# Nanobody mutations against a trehalose-phosphatase

The target was a trehalose-phosphatase from Gammaproteobacteria, possibly a single domain of it.

Target sequence: TALRDEIAAELTSALEALPGCEMESKEMAFALNYRQAPQQQSAVLELAQRIVQRYQLLALQLGKCVVEIKPRGVNKGEEITAFMQEAPFA

Starting nanobody, numbered sequentially along the chain: QVQLAETGGGLVQPGGARTLSCAASESLDNLVLAGWYRQAPGKPRELVAEIKSDGTTKYGDSLKGRFTISRDNAANTVNLQMNNLAPEDTALYYCNALYREDGERFAYWGQGTQVTVSS

The predicted pose of the binder on its target:
């Protein structure tokens, strides 16, 4: 979608200032990988936090040397409804 | 789902003080980061203050020394003390909180509270 492409471009541009960090655009997530530059962890997390602050339908999930920006999950009773509200990853 | 409610806005005289309060519907135990942002008409939204779970604070560049952010775990509030207010501080002030829930982090925003500084 156009919104997804806009977010991807913003992330790609921001990561130019963070040597050793990569962005992978997955089917239902953006993965910001800093495995090759562990010292960039705080900067990568800060970038991802600003994105989810701007787009409240998204959430962060932290992994080993990676931060994922993905559609916001809900409790068990609302999973289907939240999935239909995930515009950037339609 | 966390709900945030801002209070404390209103009309204030130049040089005056205000405390804004952001009441969270959930305990602050899972709070990762909370903050206050503001937006004046025709301007982009800007950071006023942020406070992390470890107590670390950050303030917007133009607000040096006049504003203080704090949290009250017993009251479930994140507070902004504003001193020496000037007309340029007139804006809609928003509370934001990032919560850890089931291994993910979610951002929540309040509806905003208006602060208007006039003579």
């Amino acid at each position: 979608t156009a919104l997804r492409d806009e977010i991807a471009a913003e992330l790609t541009s921001a990561l130019e200032a963070l040597p050793g960090c990569e962005m992978e655009s997955k089917e239902m997530a953006f993965a910001l990988n800093y495995r090759q530059a562990p010292q960039q962890q705080s900067a990568v997390l800060e970038l991802a936090q600003r994105i989810v602050q701007r787009y409240q339908l998204l959430a962060l999930q932290l992994g080993k040397c990676v931060v994922e920006i993905k559609p916001r999950g809900v409790n068990k009773g609302e999973e289907i409804t939240a999935f239909m509200q995930e515009a950037p990853f339609a | 789902q966390v709900q945030l409610a801002e209070t404390g806005g209103g009309l204030v005289q130049p040089g005056g003080a205000r405390t804004l309060s952001c009441a969270a519907s959930e305990s602050l135990d899972n709070l990762v980061l909370a903050g206050w942002y503001r937006q004046a008409p025709g301007k982009p939204r800007e950071l006023v203050a942020e406070i992390k779970s470890d107590g670390t604070t950050k303030y917007g560049d133009s607000l040096k020394g006049r504003f203080t952010i704090s949290r009250d775990n017993a009251a479930n509030t994140v507070n902004l003390q504003m001193n020496n207010l000037a007309p340029e501080d007139t804006a809609l002030y928003y509370c934001n909180a990032l919560y850890r829930e089931d291994g993910e982090r979610f951002a929540y925003w309040g509806q905003g509270t208006q602060v208007t500084v006039s003579s």

All structures and binding effects described here were computed, not measured.

Round 1. The first mutation took the nanobody's CDR3 alanine 107 to glycine. The alanine had rested against Val52 and Gln53 on the target's helix, with a backbone hydrogen bond to target Arg72. Predicted stability was essentially unchanged, so the starting design remained the reference. Glycine lost the packing but kept the bond, suggesting that the methyl group contributed little.

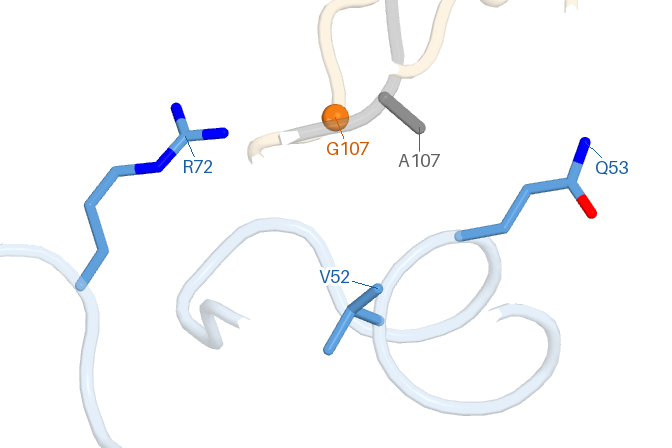
Alanine 107 to glycine beside Val52, Gln53 and Arg72, with the old side chain gray, the new one orange and target residues blue. Each close-up shows one of several predicted models, with close polar atoms joined by dashes; the text goes by what most predictions agree on, which may be fewer bonds.

Round 2. Leucine 98 in CDR3, which lay against target Gln49, was changed to lysine. This was predicted to destabilize the complex severely and was discarded. No reliable binding pose emerged; a charged group was probably hard to accommodate where leucine had offered a nonpolar surface.

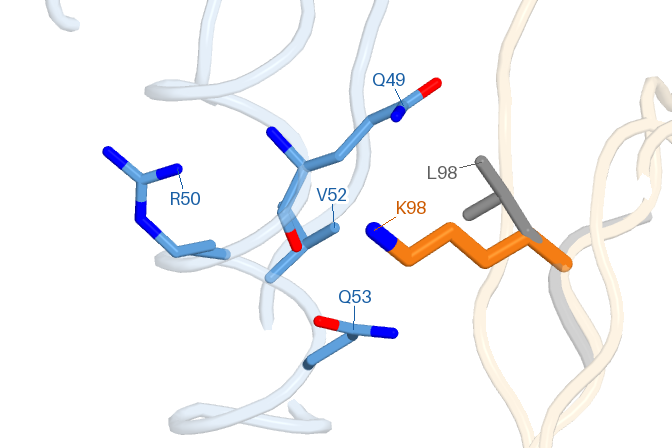
Leucine 98 to lysine, overlaid on the reference pose near target Gln49, Arg50, Val52 and Gln53.

Round 3. Lysine 58 in CDR2, which only grazed target Glu46, became phenylalanine. The mutation was expected to hurt and was dropped. The variant could not be placed on the target with confidence. Losing a positive charge near the glutamate may have mattered, but so faint a contact did not explain the result.

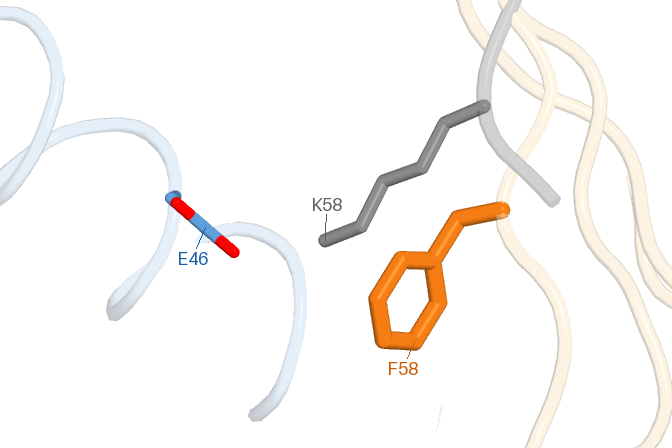
Lysine 58 to phenylalanine near target Glu46.

Round 4. Mutating glycine 103 to methionine altered a CDR3 position that had just brushed Leu60, Gln61 and Leu62 on a target strand. The change was predicted to stabilize the complex and entered the reference. Methionine packed against Leu62, and their backbones formed a hydrogen bond. A nonpolar side chain, on a backbone less flexible than glycine's, plausibly settled the loop along the strand.

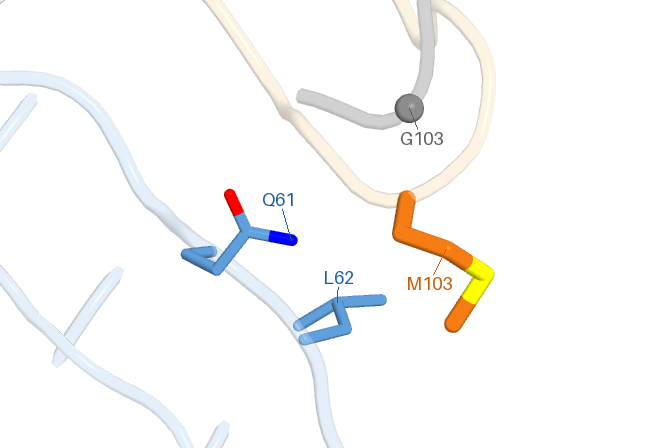
Glycine 103 to methionine beside target Gln61 and Leu62.

Round 5. Leucine 98 was changed to glycine, removing the side chain that leaned on target Gln49. This was expected to hurt badly, and leucine stayed. The model found no dependable pose. Together with the lysine result, this suggested that the site needed nonpolar bulk, not merely the absence of charge.

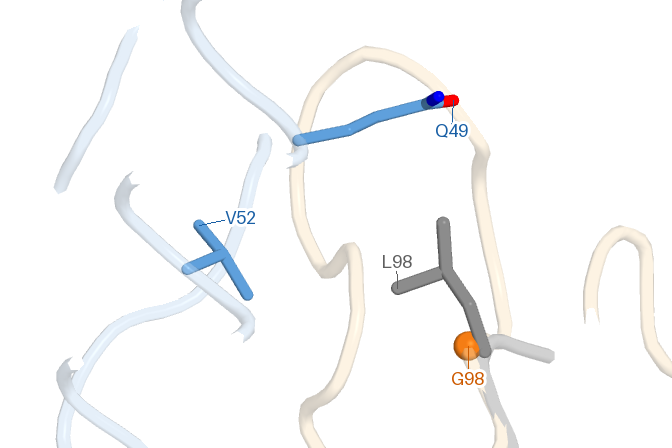
Leucine 98 to glycine, overlaid on the reference pose near target Gln49 and Val52.

Round 6. Asparagine 96 in CDR3, hydrogen-bonded to target Gln53, became serine. Strong destabilization was predicted, and the reference was retained. The variant had no trustworthy pose. Serine can also form hydrogen bonds, but was probably too short to replace the asparagine amide.

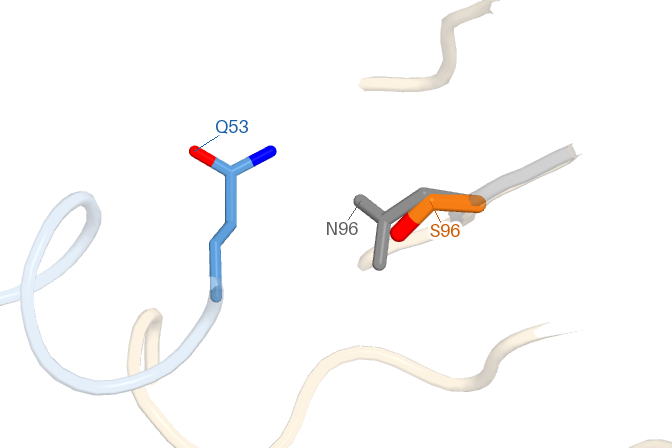
Asparagine 96 to serine, overlaid on the reference pose near target Gln53.

Round 7. Next came arginine 105 to methionine in CDR3. The arginine had hydrogen-bonded to target Gln49, packed against target Leu60 and Leu62, and paired its backbone with that of Leu60. The mutation was expected to help and was carried forward. Methionine kept the backbone bond and packed against target Leu45 and Leu60. An uncharged chain likely suited these leucines well enough to outweigh the lost bond to Gln49.

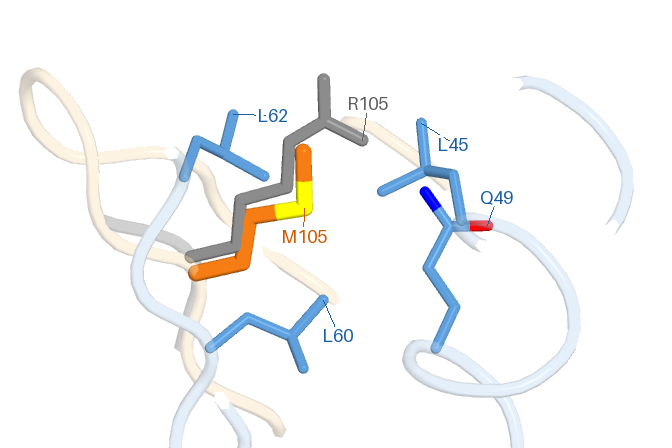
Arginine 105 to methionine among target Leu45, Gln49, Leu60 and Leu62.

Round 8. In CDR1, leucine 33, which had made only glancing contact with target Arg50 and Gln53, became phenylalanine. The prediction was a large stabilization, and this variant became the reference. The ring lay against target Gln49, Arg50 and Gln53, apparently covering helix surface that leucine could scarcely reach. Nanobody Met105 also gained packing on Gln49, while nanobody Lys52 came near the similarly charged Arg50.

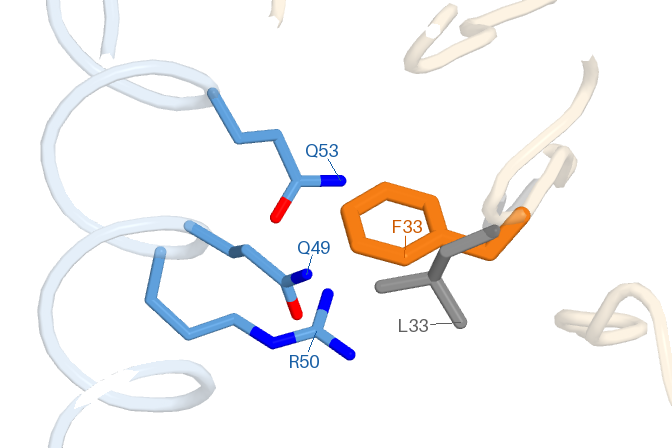
Leucine 33 to phenylalanine beside target Gln49, Arg50 and Gln53.

Round 9. Phenylalanine 106, a CDR3 residue resting on target Ala59 and Arg72, was changed to tyrosine. It was expected neither to help nor to hurt, so phenylalanine remained. Tyrosine preserved that packing and also reached target Lys76. The shared ring seemed to do the useful work.

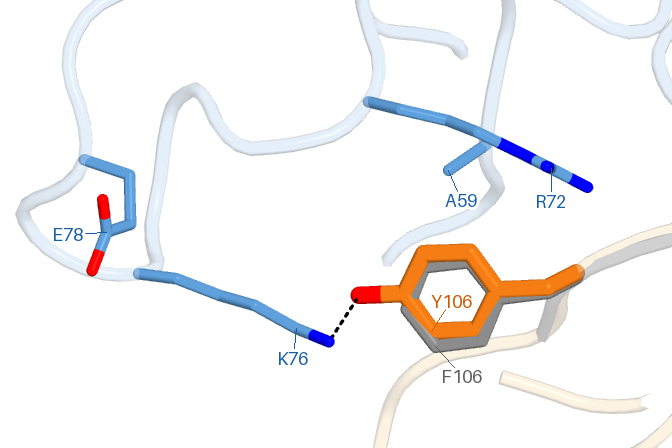
Phenylalanine 106 to tyrosine near target Ala59, Arg72, Lys76 and Glu78.

Round 10. Methionine 103 was changed to phenylalanine. In the reference it packed on target Leu62 and made backbone hydrogen bonds to target Gln61 and Leu62. Predicted stability stayed about level, and methionine was kept. Phenylalanine reproduced these contacts, suggesting that either nonpolar shape could cover Leu62.

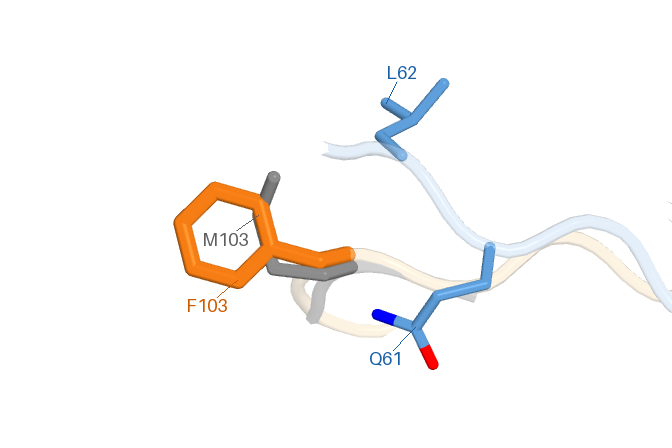
Methionine 103 to phenylalanine beside target Gln61 and Leu62.

Round 11. CDR2 glutamate 50, which in the reference formed a salt bridge with target Arg50, became tryptophan. This was predicted to destabilize the complex sharply and was set aside. No convincing pose was obtained. The lost charge pair, the added bulk or both could have been responsible.

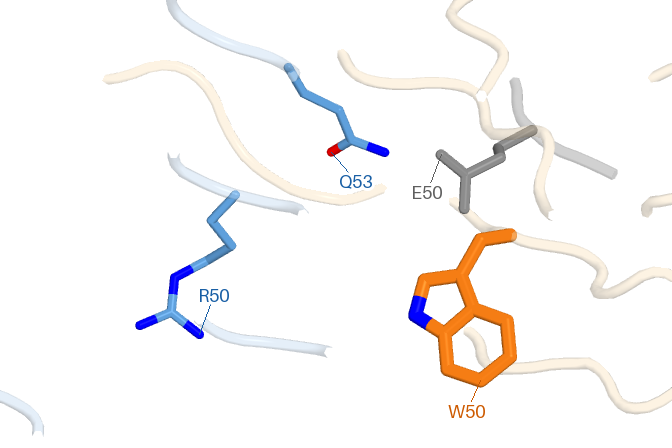
Glutamate 50 to tryptophan near target Arg50 and Gln53.

Round 12. Alanine 107, then touching target Gln53 and bonded through its backbone to target Arg72, was changed to isoleucine. The mutation was expected to hurt greatly and was rejected. Isoleucine kept that bond and packed on target Val52, Gln53 and Gln56, and nanobody Met105 touched target Leu45. However, nanobody Asn96 lost its hydrogen bond and packing with Gln53, and framework Trp109 lost its bond to the Gln53 backbone. The branched side chain probably wedged these partners apart.

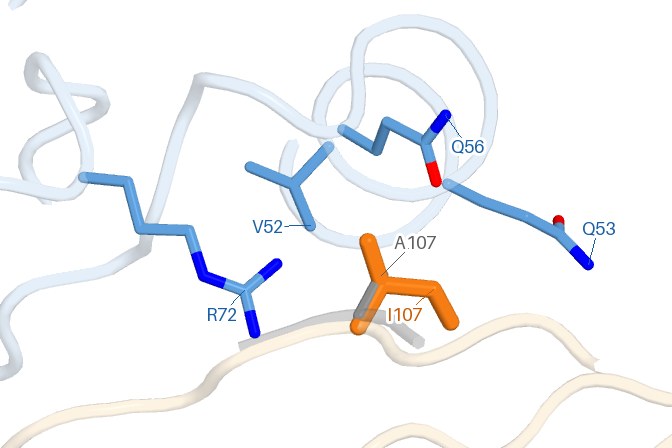
Alanine 107 to isoleucine among target Val52, Gln53, Gln56 and Arg72.

Round 13. Tyrosine 108 in CDR3, at the fringe of target Gln56 and Arg72, became leucine. No appreciable effect was predicted, and the reference stood. Leucine was equally peripheral, which probably explained the tolerance. Elsewhere, nanobody Met105 gained contact with target Leu45, while nanobody Phe106 lost contact with target Ala59.

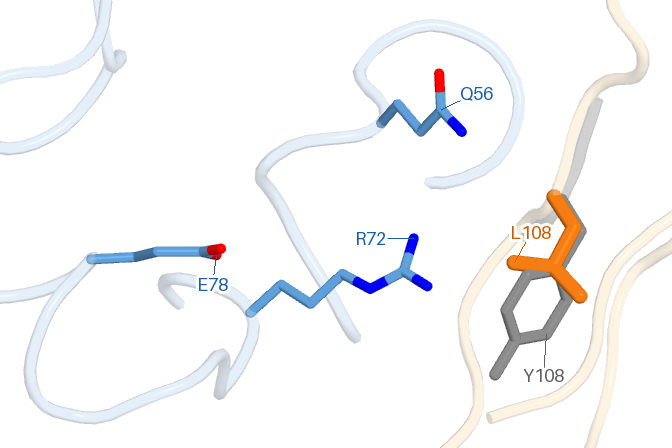
Tyrosine 108 to leucine near target Gln56, Arg72 and Glu78.

Round 14. Changing alanine 107 to tryptophan again altered the residue that met target Gln53 and Arg72. Severe destabilization was predicted, so alanine stayed. The variant lacked a credible pose. With glycine tolerated and isoleucine also disfavored, shortage of space was the likeliest explanation.

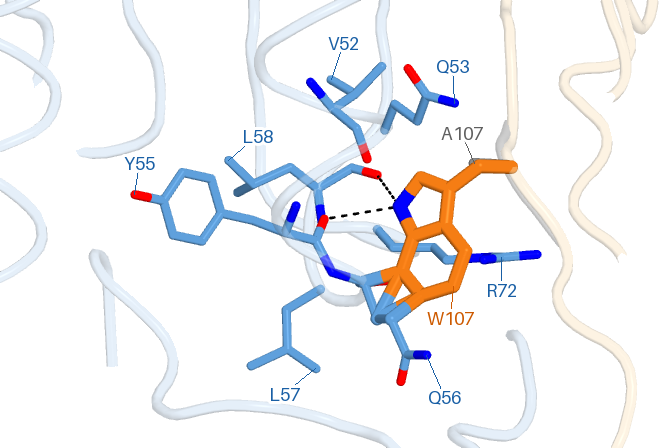
Alanine 107 to tryptophan near target Val52, Gln53, Gln56 and Arg72.

Round 15. Lysine 52 in CDR2 was changed to serine. It had formed a salt bridge with target Glu46 while sitting near the positive charge of target Arg50. The expected effect was about neutral, and lysine was retained. Serine made no persistent contact with the target, so the lost attraction and relieved repulsion may have cancelled.

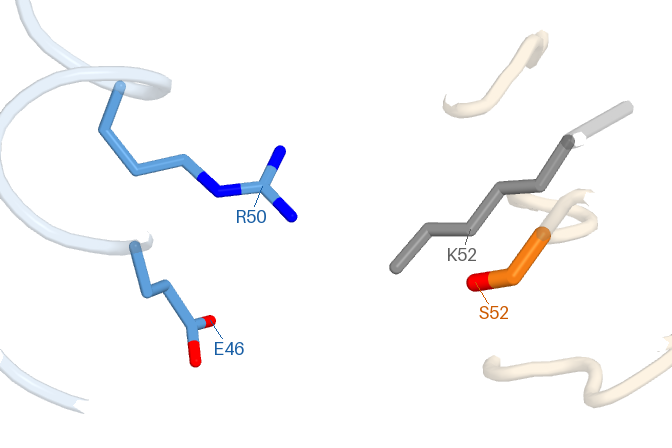
Lysine 52 to serine near target Glu46 and Arg50.

Round 16. Leucine 98, still packed against target Gln49, became phenylalanine. This was expected to hurt and was not adopted. The ring touched target Gln49, Val52, Gln53 and Leu60, but nanobody Met105 lost its packing on Gln49, and nanobody Lys52 no longer neighbored target Glu46 or Arg50. Phenylalanine apparently supplied the nonpolar bulk that lysine and glycine lacked, but in a shape that disturbed nearby contacts.

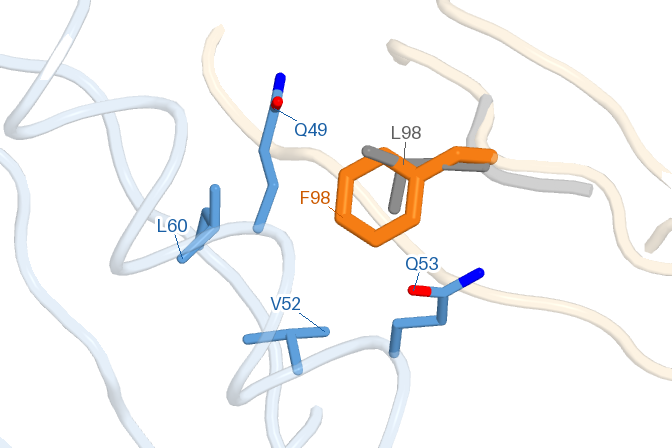
Leucine 98 to phenylalanine among target Gln49, Val52, Gln53 and Leu60.

The best design was the reference from round 8, combining glycine 103 to methionine, arginine 105 to methionine and leucine 33 to phenylalanine. Its interface was modelled with confidence, and it was predicted to form a far more stable complex than the starting nanobody.

Final nanobody: QVQLAETGGGLVQPGGARTLSCAASESLDNLVFAGWYRQAPGKPRELVAEIKSDGTTKYGDSLKGRFTISRDNAANTVNLQMNNLAPEDTALYYCNALYREDMEMFAYWGQGTQVTVSS

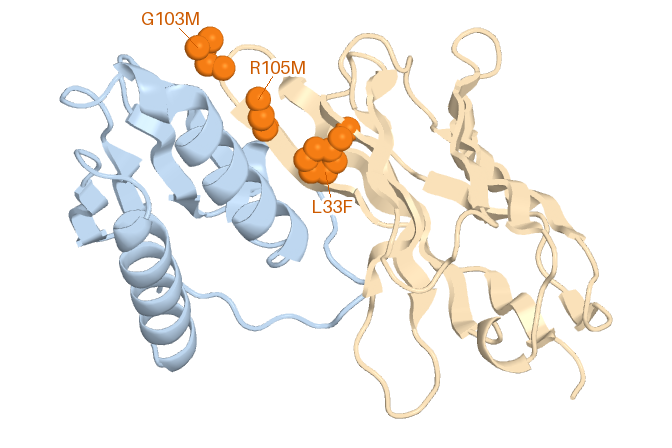
The whole final complex, with the target pale blue, the nanobody pale orange and side chains differing from the start as orange spheres.

Overall, the predictions favored a binder that gripped both the target's helix and the adjoining strand. On the helix, target Gln53 was the hub, hydrogen-bonded by nanobody Asn96, Tyr37 and Trp109, of which only Asn96 was varied. This face suited an aromatic ring at nanobody position 33, a medium aliphatic side chain at 98, an amide at 96 and nothing larger than alanine at 107. Nanobody Glu50, paired with target Arg50, and Lys58 also appeared worth preserving, although each was tested only against an aromatic replacement.

Along the strand, the predictions favored backbone pairing with target Leu60 and Leu62, covered by nonpolar nanobody side chains: methionine at 105, and methionine or phenylalanine at 103. Either phenylalanine or tyrosine served at 106, while the salt bridge from nanobody Glu104 to target Lys70 went untested. Nanobody positions 52 and 108 each tolerated a substitution. The changes to avoid were bulk at 107, a shortened side chain at 96, a charge, a gap or a ring at 98, and extra packing gained at the cost of the hydrogen bonds around target Gln53.